The target is PhnG, a protein of the phosphonate C-P lyase system, from Burkholderiales.

Target sequence: MTQAQCNARRDWLWALVHASRERLQSAATRMLAPHRFEGLREPETGLVMVRGRMGGTGDSFNLGEATVARCVQRLIDPQGLHFVGVGYRLGRDLELVRWIAQFDALLQHPAHQADLLRSFIDPLRDEIHATRAAHAREVEASRVQFQTLDPQVAS

Starting design, a 64-residue minibinder: MVEFESKEEALEYIEEMMIEFSNRASKIKNPEKLEEAIDKFEERLSEGELSPELVEEIMDEVLN

Structure prediction before any mutation:
Amino acid sequence: MTQAQCNARRDWLWALVHASRERLQSAATRMLAPHRFEGLREPETGLVMVRGRMGGTGDSFNLGEATVARCVQRLIDPQGLHFVGVGYRLGRDLELVRWIAQFDALLQHPAHQADLLRSFIDPLRDEIHATRAAHAREVEASRVQFQTLDPQVAS
Amino acid sequence: MVEFESKEEALEYIEEMMIEFSNRASKIKNPEKLEEAIDKFEERLSEGELSPELVEEIMDEVLN
């Protein structure tokens, strides 16, 4: 597997994990329905222990737990190919993590990969980045307006 | 052991680690080894043993 192929897989996993529920639900209805999947690990929640130094008041253990959802799905291919998708996401949304796993499996299939990247993943990634860029501009615009009221502060 | 200055920083790190694990685990062809890797990963997450080497250590233990 080339470096570019490794980066492509990390990129679609990133997009799937950060997609809104509404966006994934809409895509799942259209794009996953024609395909069949086998559950290898049913959607379940588990705990993640988070450790850290949380400042001088020292409450590192009270912020030590988060919930994670996981699902493992296999794409059933008419020609006998096997592709396994693994979905993890913070939270308790079991349907969401099932869709992530199913999309991950489908994206590995060479007959579907190029179309899904072009029609779904690339637009999704661009939407996520655009939303984050718009938020950053709103924050910076608020800072600039605030700085105009305080003329001695350099930007 | 990785230590964090905020919960947000820790959750972002955990999200990246889960993406890395998903990427590596999907390549395991043996079903028993895949289940073992998943069990080990989730055990390590529940115990709070987060490190930059965690995913590679699991793959080494499972795949030998």

All structures and outcomes here are computed rather than measured, with each effect judged from how a model rates the predicted interface.

The first mutant, Glu47Asp, has no predicted effect relative to the starting design, which serves as the reference. At the end of the binder's second helix, Glu47 only grazes the target's Met49 and Arg51, and the shorter aspartate grazes Met49 alone. Binder Asn23 also loses its hydrogen bond to target Arg9, at no apparent cost.

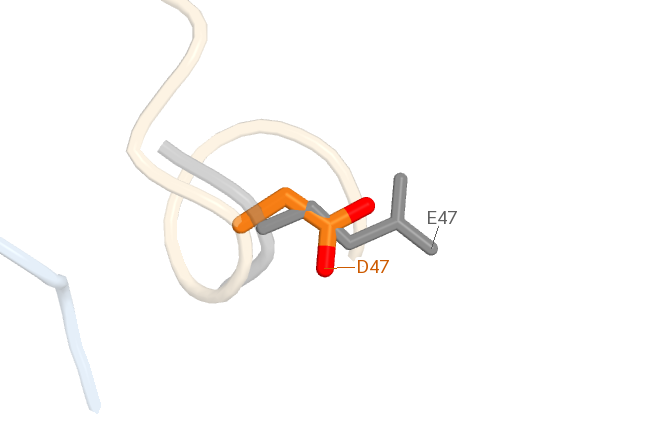
Glu47Asp, with no target residue near enough to draw; close-ups show the old side chain in gray, the new one in orange and target residues in blue. Only one of the repeated predictions is pictured each time, with dashes for its possible hydrogen bonds; the text follows the consensus of the predictions, so the two can differ.

Lys27Gln, in the first helix, is predicted to be harmless. The lysine rests against the target's Met1 and sits near the like charge of its Arg9. Glutamine keeps the Met1 contact and removes that charge pairing, so any repulsion was probably minor. The reference keeps its lysine.

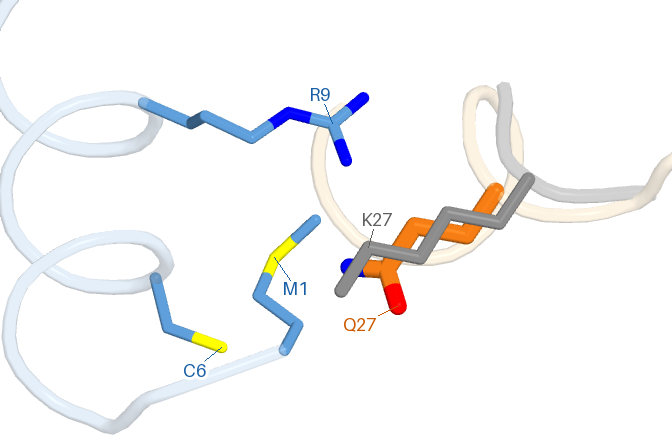
Lys27Gln with target Met1, Cys6 and Arg9.

Met18Lys gives a large predicted loss and is dropped. From the middle of the first helix, methionine lies against target Val68, Tyr88, Arg89 and Leu90. With lysine, the model cannot place the binder with confidence, so there are no new contacts to read. The likely cause is the cost of burying a charge on a mostly hydrophobic patch, beside an arginine.

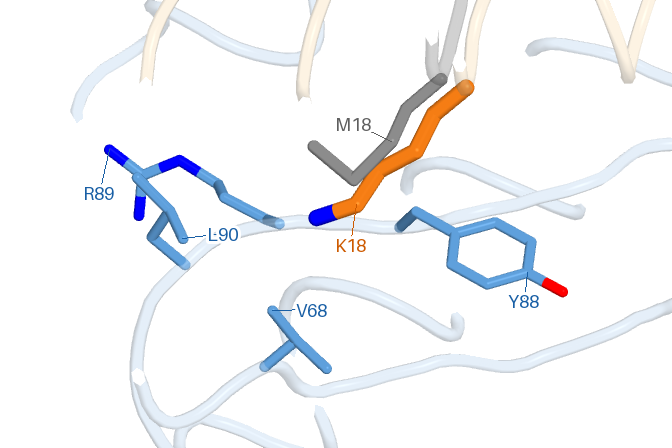
Met18Lys with target Val68, Tyr88, Arg89 and Leu90.

Glu16Pro leaves predicted binding about where it was. The glutamate only brushes target Trp14, and proline makes no consistent contact, though the binder's N-terminal loop picks up contacts with target Arg51 and Ser60. Proline usually strains a helix, so this tolerance deserves caution. The mutation is not kept.

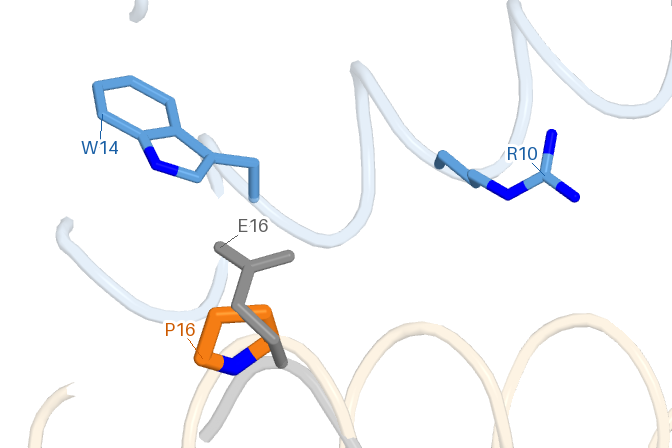
Glu16Pro with target Arg10 and Trp14.

Glu3Ser, in the N-terminal loop, is also expected to make little difference. It trades a salt bridge with target Arg53 for faint contact with Arg53 and Gly56. The ion pair seems dispensable, perhaps because water competes well for charges at the edge of an interface. The reference stays the same.

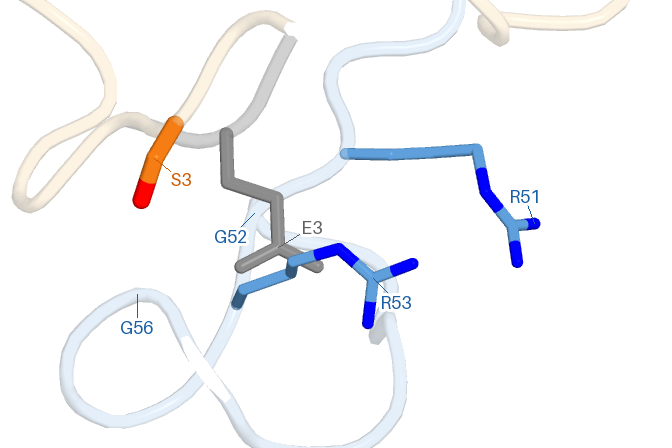
Glu3Ser with target Arg51, Gly52, Arg53 and Gly56.

The Leu45Trp mutant is expected to be a weaker binder and is set aside. Leucine, in the second helix, contacts target Val48 and forms a backbone hydrogen bond with target Met49. Tryptophan keeps both and also reaches Val68 and Tyr88, while the binder's N-terminal loop gains contacts. However, binder Met18 loses target Leu90, and binder Asn23 loses its bond to Arg9. The bulky ring may crowd the patch that Met18 occupies, so added contact need not mean a better fit.

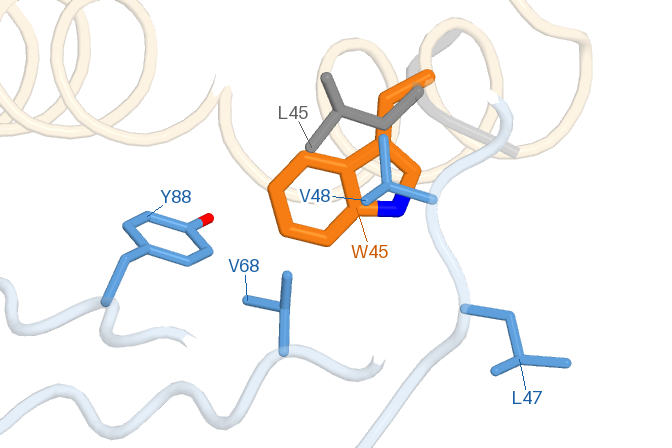
Leu45Trp with target Leu47, Val48, Val68 and Tyr88.

With Leu11Phe, the prediction is essentially unchanged. Leucine in the first helix sits against target Leu90, and phenylalanine keeps that contact while extending to Ala66. This spot appears to have room for a larger hydrophobic side chain without rewarding it, and leucine stays.

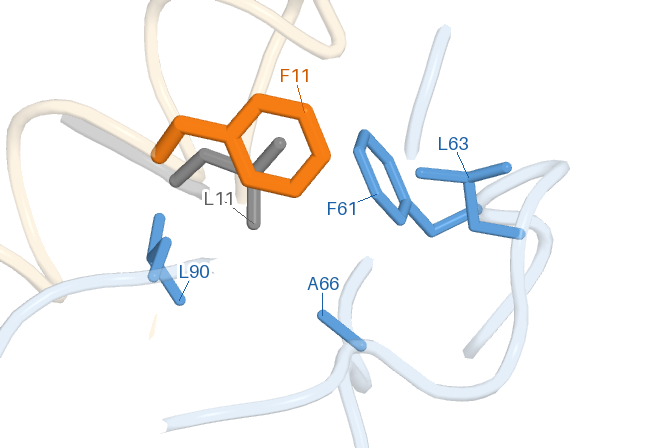
Leu11Phe with target Phe61, Leu63, Ala66 and Leu90.

Gly48Ala is predicted to be very harmful and is discarded. This glycine, in the loop after the second helix, lightly touches target Met49 and Arg51, and alanine touches only Arg51, too small a difference to explain the result. Farther away, binder Ile14 shifts from target Val48 to Val50, binder Ser22 loses its hydrogen bond to the Val86 backbone, and binder Ile38 leaves Arg41. The loop may need a conformation or a tight clearance that suits glycine, with an added methyl group unsettling the whole fit.

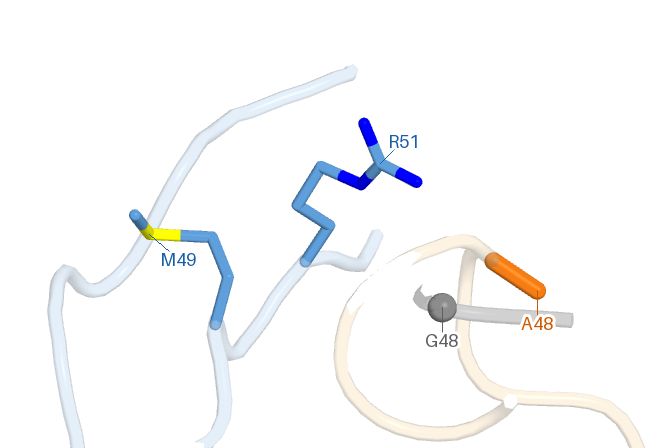
Gly48Ala with target Met49 and Arg51.

Ala10Gly brings a predicted gain and becomes the reference. Either residue, in the first helix, makes only marginal contact with target Val50. The differences lie in the N-terminal loop, where binder Glu3 now lies against target Arg51 and Gly52, and binder Phe4 against Val50. Removing the methyl group may let this end of the binder settle onto the target's strand. That explanation is tentative, since similar loop contacts appeared in earlier mutants that did not improve.

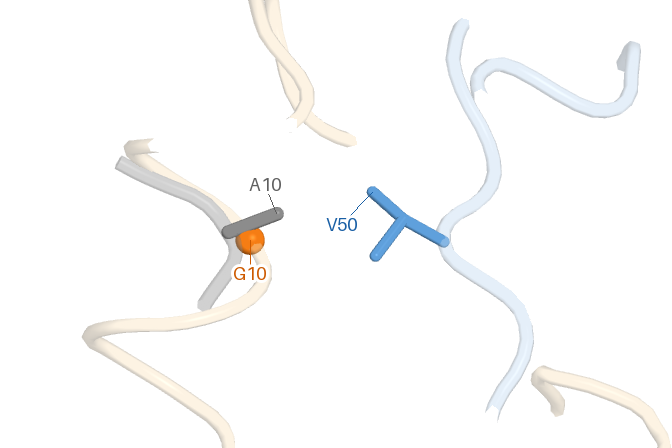
Ala10Gly with target Val50.

On this new reference, Glu42Asp is predicted to be neutral. From the second helix, glutamate forms a salt bridge with target Arg70 and both hydrogen-bonds to and leans on Tyr88. Aspartate preserves all of this and also rests against Arg70, so the shorter acid evidently still reaches. Binder Glu16 loses a salt bridge with target Arg10, and binder Met18 loses Val68. Glutamate is retained.

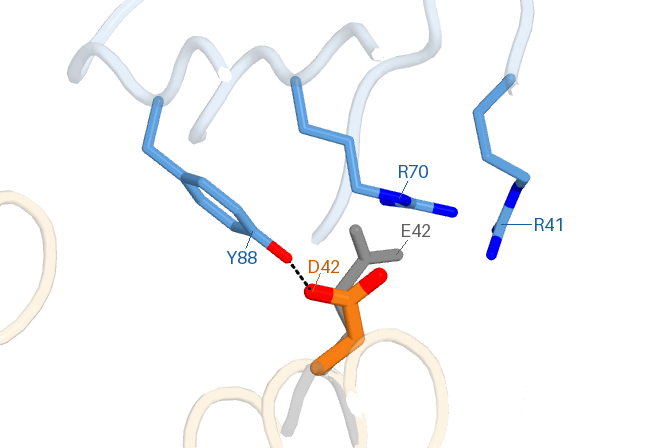
Glu42Asp with target Arg41, Arg70 and Tyr88.

The Asn23Ile mutant is expected to be a stronger binder, and it takes over as the reference, with Gly10 carried along. Asparagine, in the first helix, touches and hydrogen-bonds to target Arg9. Isoleucine gives up the bond and lies against both Arg9 and Arg10. Nearby, binder Glu20 gains contact with Arg10 and binder Lys27 with target Met1, while binder Glu16 loses its salt bridge and binder Ser22 loses Leu13. Arginine has a nonpolar stem beneath its charged tip, and covering these stems is plausibly worth more than an exposed hydrogen bond.

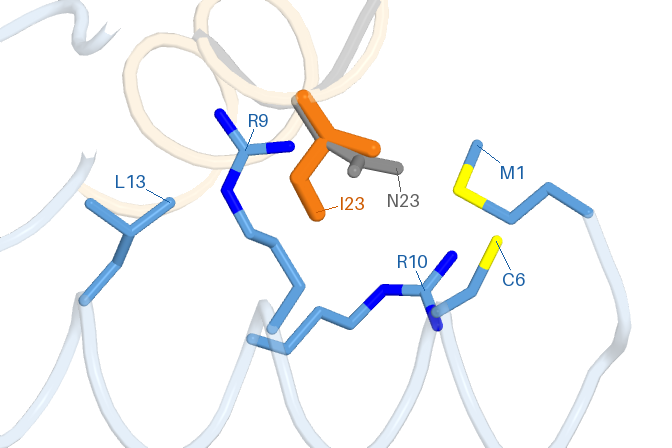
Asn23Ile with target Met1, Cys6, Arg9, Arg10 and Leu13.

Glu20Met, one helical turn away, yields neither a predicted gain nor a loss. Glutamate lies along target Arg10 and forms a salt bridge with it, whereas methionine hardly reaches it. Binder Glu16 regains its own bridge to Arg10, which may compensate. The mutation is not adopted.

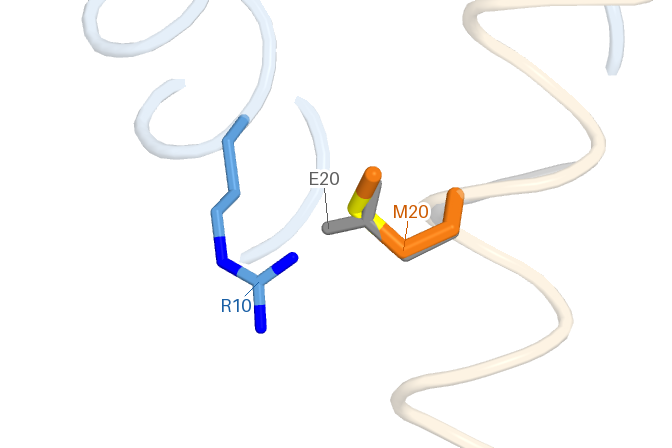
Glu20Met with target Arg10.

Glu35Asp is predicted to be harmless, but no better than the reference. In the second helix, the glutamate's contact with target Arg41 gives way to a salt bridge from aspartate. The two ways of meeting this arginine appear about equivalent, and Glu35 remains.

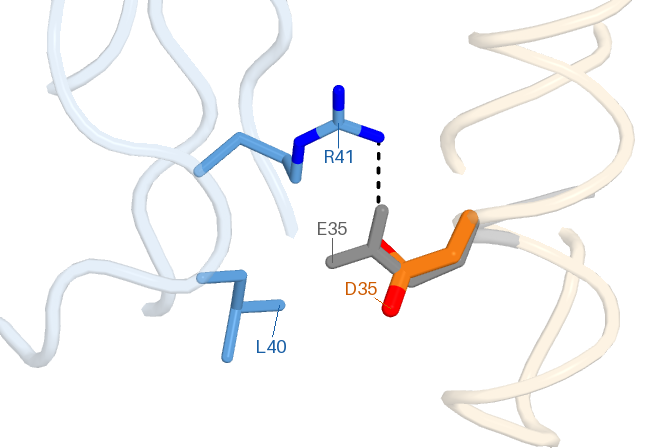
Glu35Asp with target Leu40 and Arg41.

For Leu45Val, expected binding stays level, and leucine is kept. Valine maintains the contact with target Val48 and the backbone bond to Met49. Binder Met18 loses target Leu90, and binder Ser22 loses its bond to Val86. Met18 also lost Leu90 with tryptophan here, so that contact alone cannot explain the earlier penalty, and excess bulk is the likelier cause.

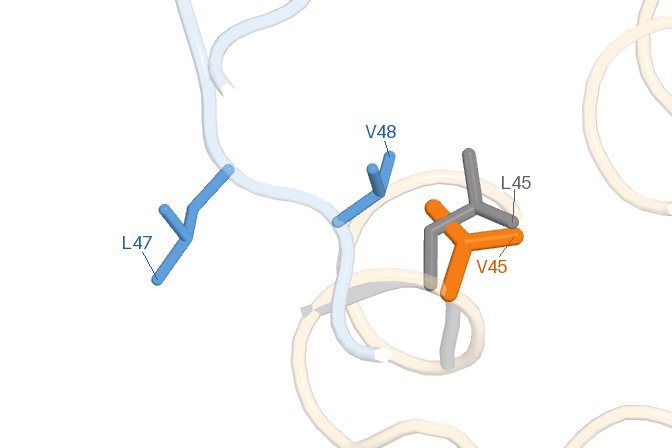
Leu45Val with target Leu47 and Val48.

Glu42Asp, now made on the reference containing Ile23, again produces no predicted change. Aspartate holds the salt bridge with target Arg70 and the hydrogen bond to Tyr88, while its packing moves from Tyr88 to Arg70. Binder Met18 and Ile38 lose contact with target Val68 and Arg41, respectively. The acid's length seems to matter little in either background, and the reference stands.

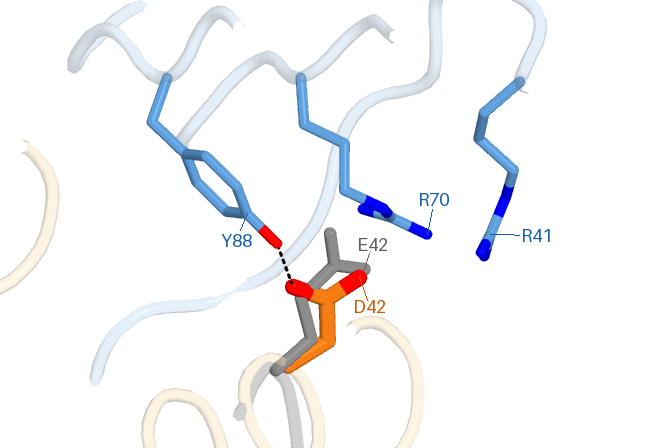
Glu42Asp in the Ile23 background, with target Arg41, Arg70 and Tyr88.

Ile38Glu is expected to bind about as well as the reference and is not carried forward. Isoleucine in the second helix lies against target Arg41 and Arg70. Glutamate does too, adding salt bridges to both and a hydrogen bond to Tyr88. Meanwhile, binder Met18 loses Val68 and binder Ser22 loses its bond to Val86. Those losses, or the cost of stripping water from a carboxylate, may cancel the new polar interactions.

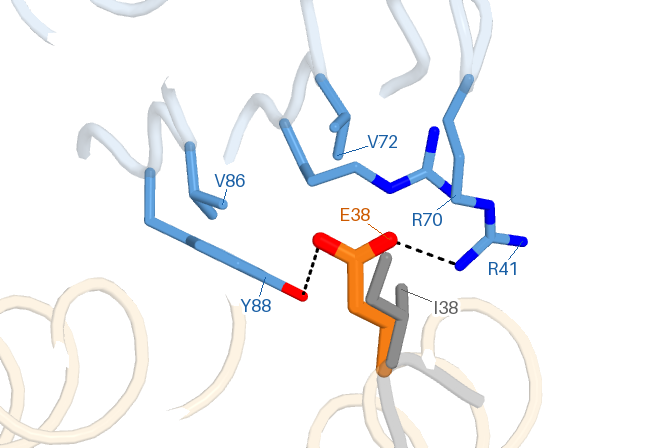
Ile38Glu with target Arg41, Arg70, Val72, Val86 and Tyr88.

Glu42Asn is predicted to be harmless as well, and the reference is unchanged. Asparagine cannot form the salt bridge with target Arg70, but it touches that residue and keeps the hydrogen bond to Tyr88. Binder Leu45 gains contact with Tyr88, and binder Glu20 loses its packing against Arg10. The charge at position 42 therefore looks optional. Every residue tried here bonds to Tyr88, so the value of that bond is untested.

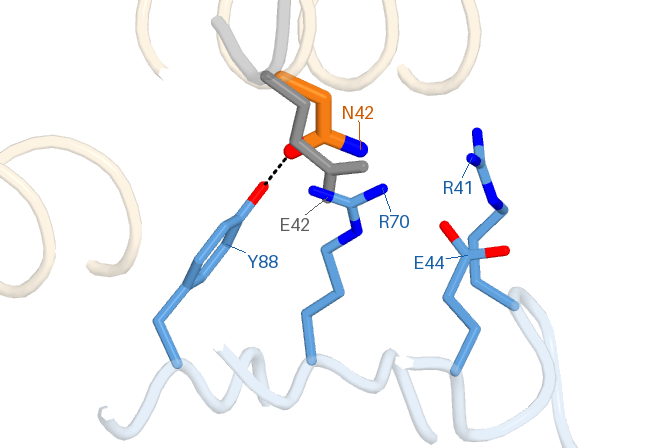
Glu42Asn with target Arg41, Glu44, Arg70 and Tyr88.

The best design overall carries Ala10Gly and Asn23Ile. It is expected to be a stronger binder than the starting design, and its interface is modelled with confidence.

Final design: MVEFESKEEGLEYIEEMMIEFSIRASKIKNPEKLEEAIDKFEERLSEGELSPELVEEIMDEVLN

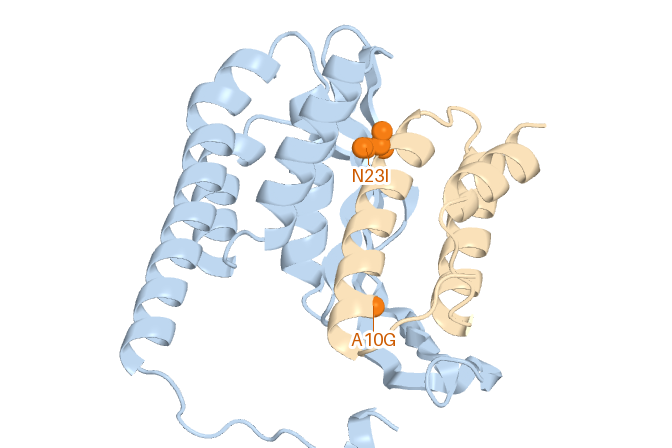
The final complex, with the target in pale blue, the binder in pale orange and side chains that differ from the start as orange spheres.

The predictions favor a binder that covers the target's strand surface at Val48, Val50, Val68, Tyr88 and Leu90 with hydrophobic side chains. Binder Met18 is central, and a lysine there should be avoided. Around it, position 11 accepts leucine or phenylalanine, and position 45 accepts leucine or valine but suffers with tryptophan. Binder Ile14, Phe21 and Phe41 also line this surface, and Ile19 meets the target's helix at Leu13 and Trp14, though none of these was mutated.

Glycine is favored over alanine at binder position 10 and strongly so at position 48, even though both scarcely touch the target. At position 23, the predictions prefer hydrophobic isoleucine against target Arg9 and Arg10 to a hydrogen-bonding asparagine. The target offers many arginines, yet adding salt bridges from binder positions 35 or 38, or removing them from 3, 20 or 42, makes little predicted difference one mutation at a time. In these models, a close nonpolar fit without crowding matters more than additional charge pairs.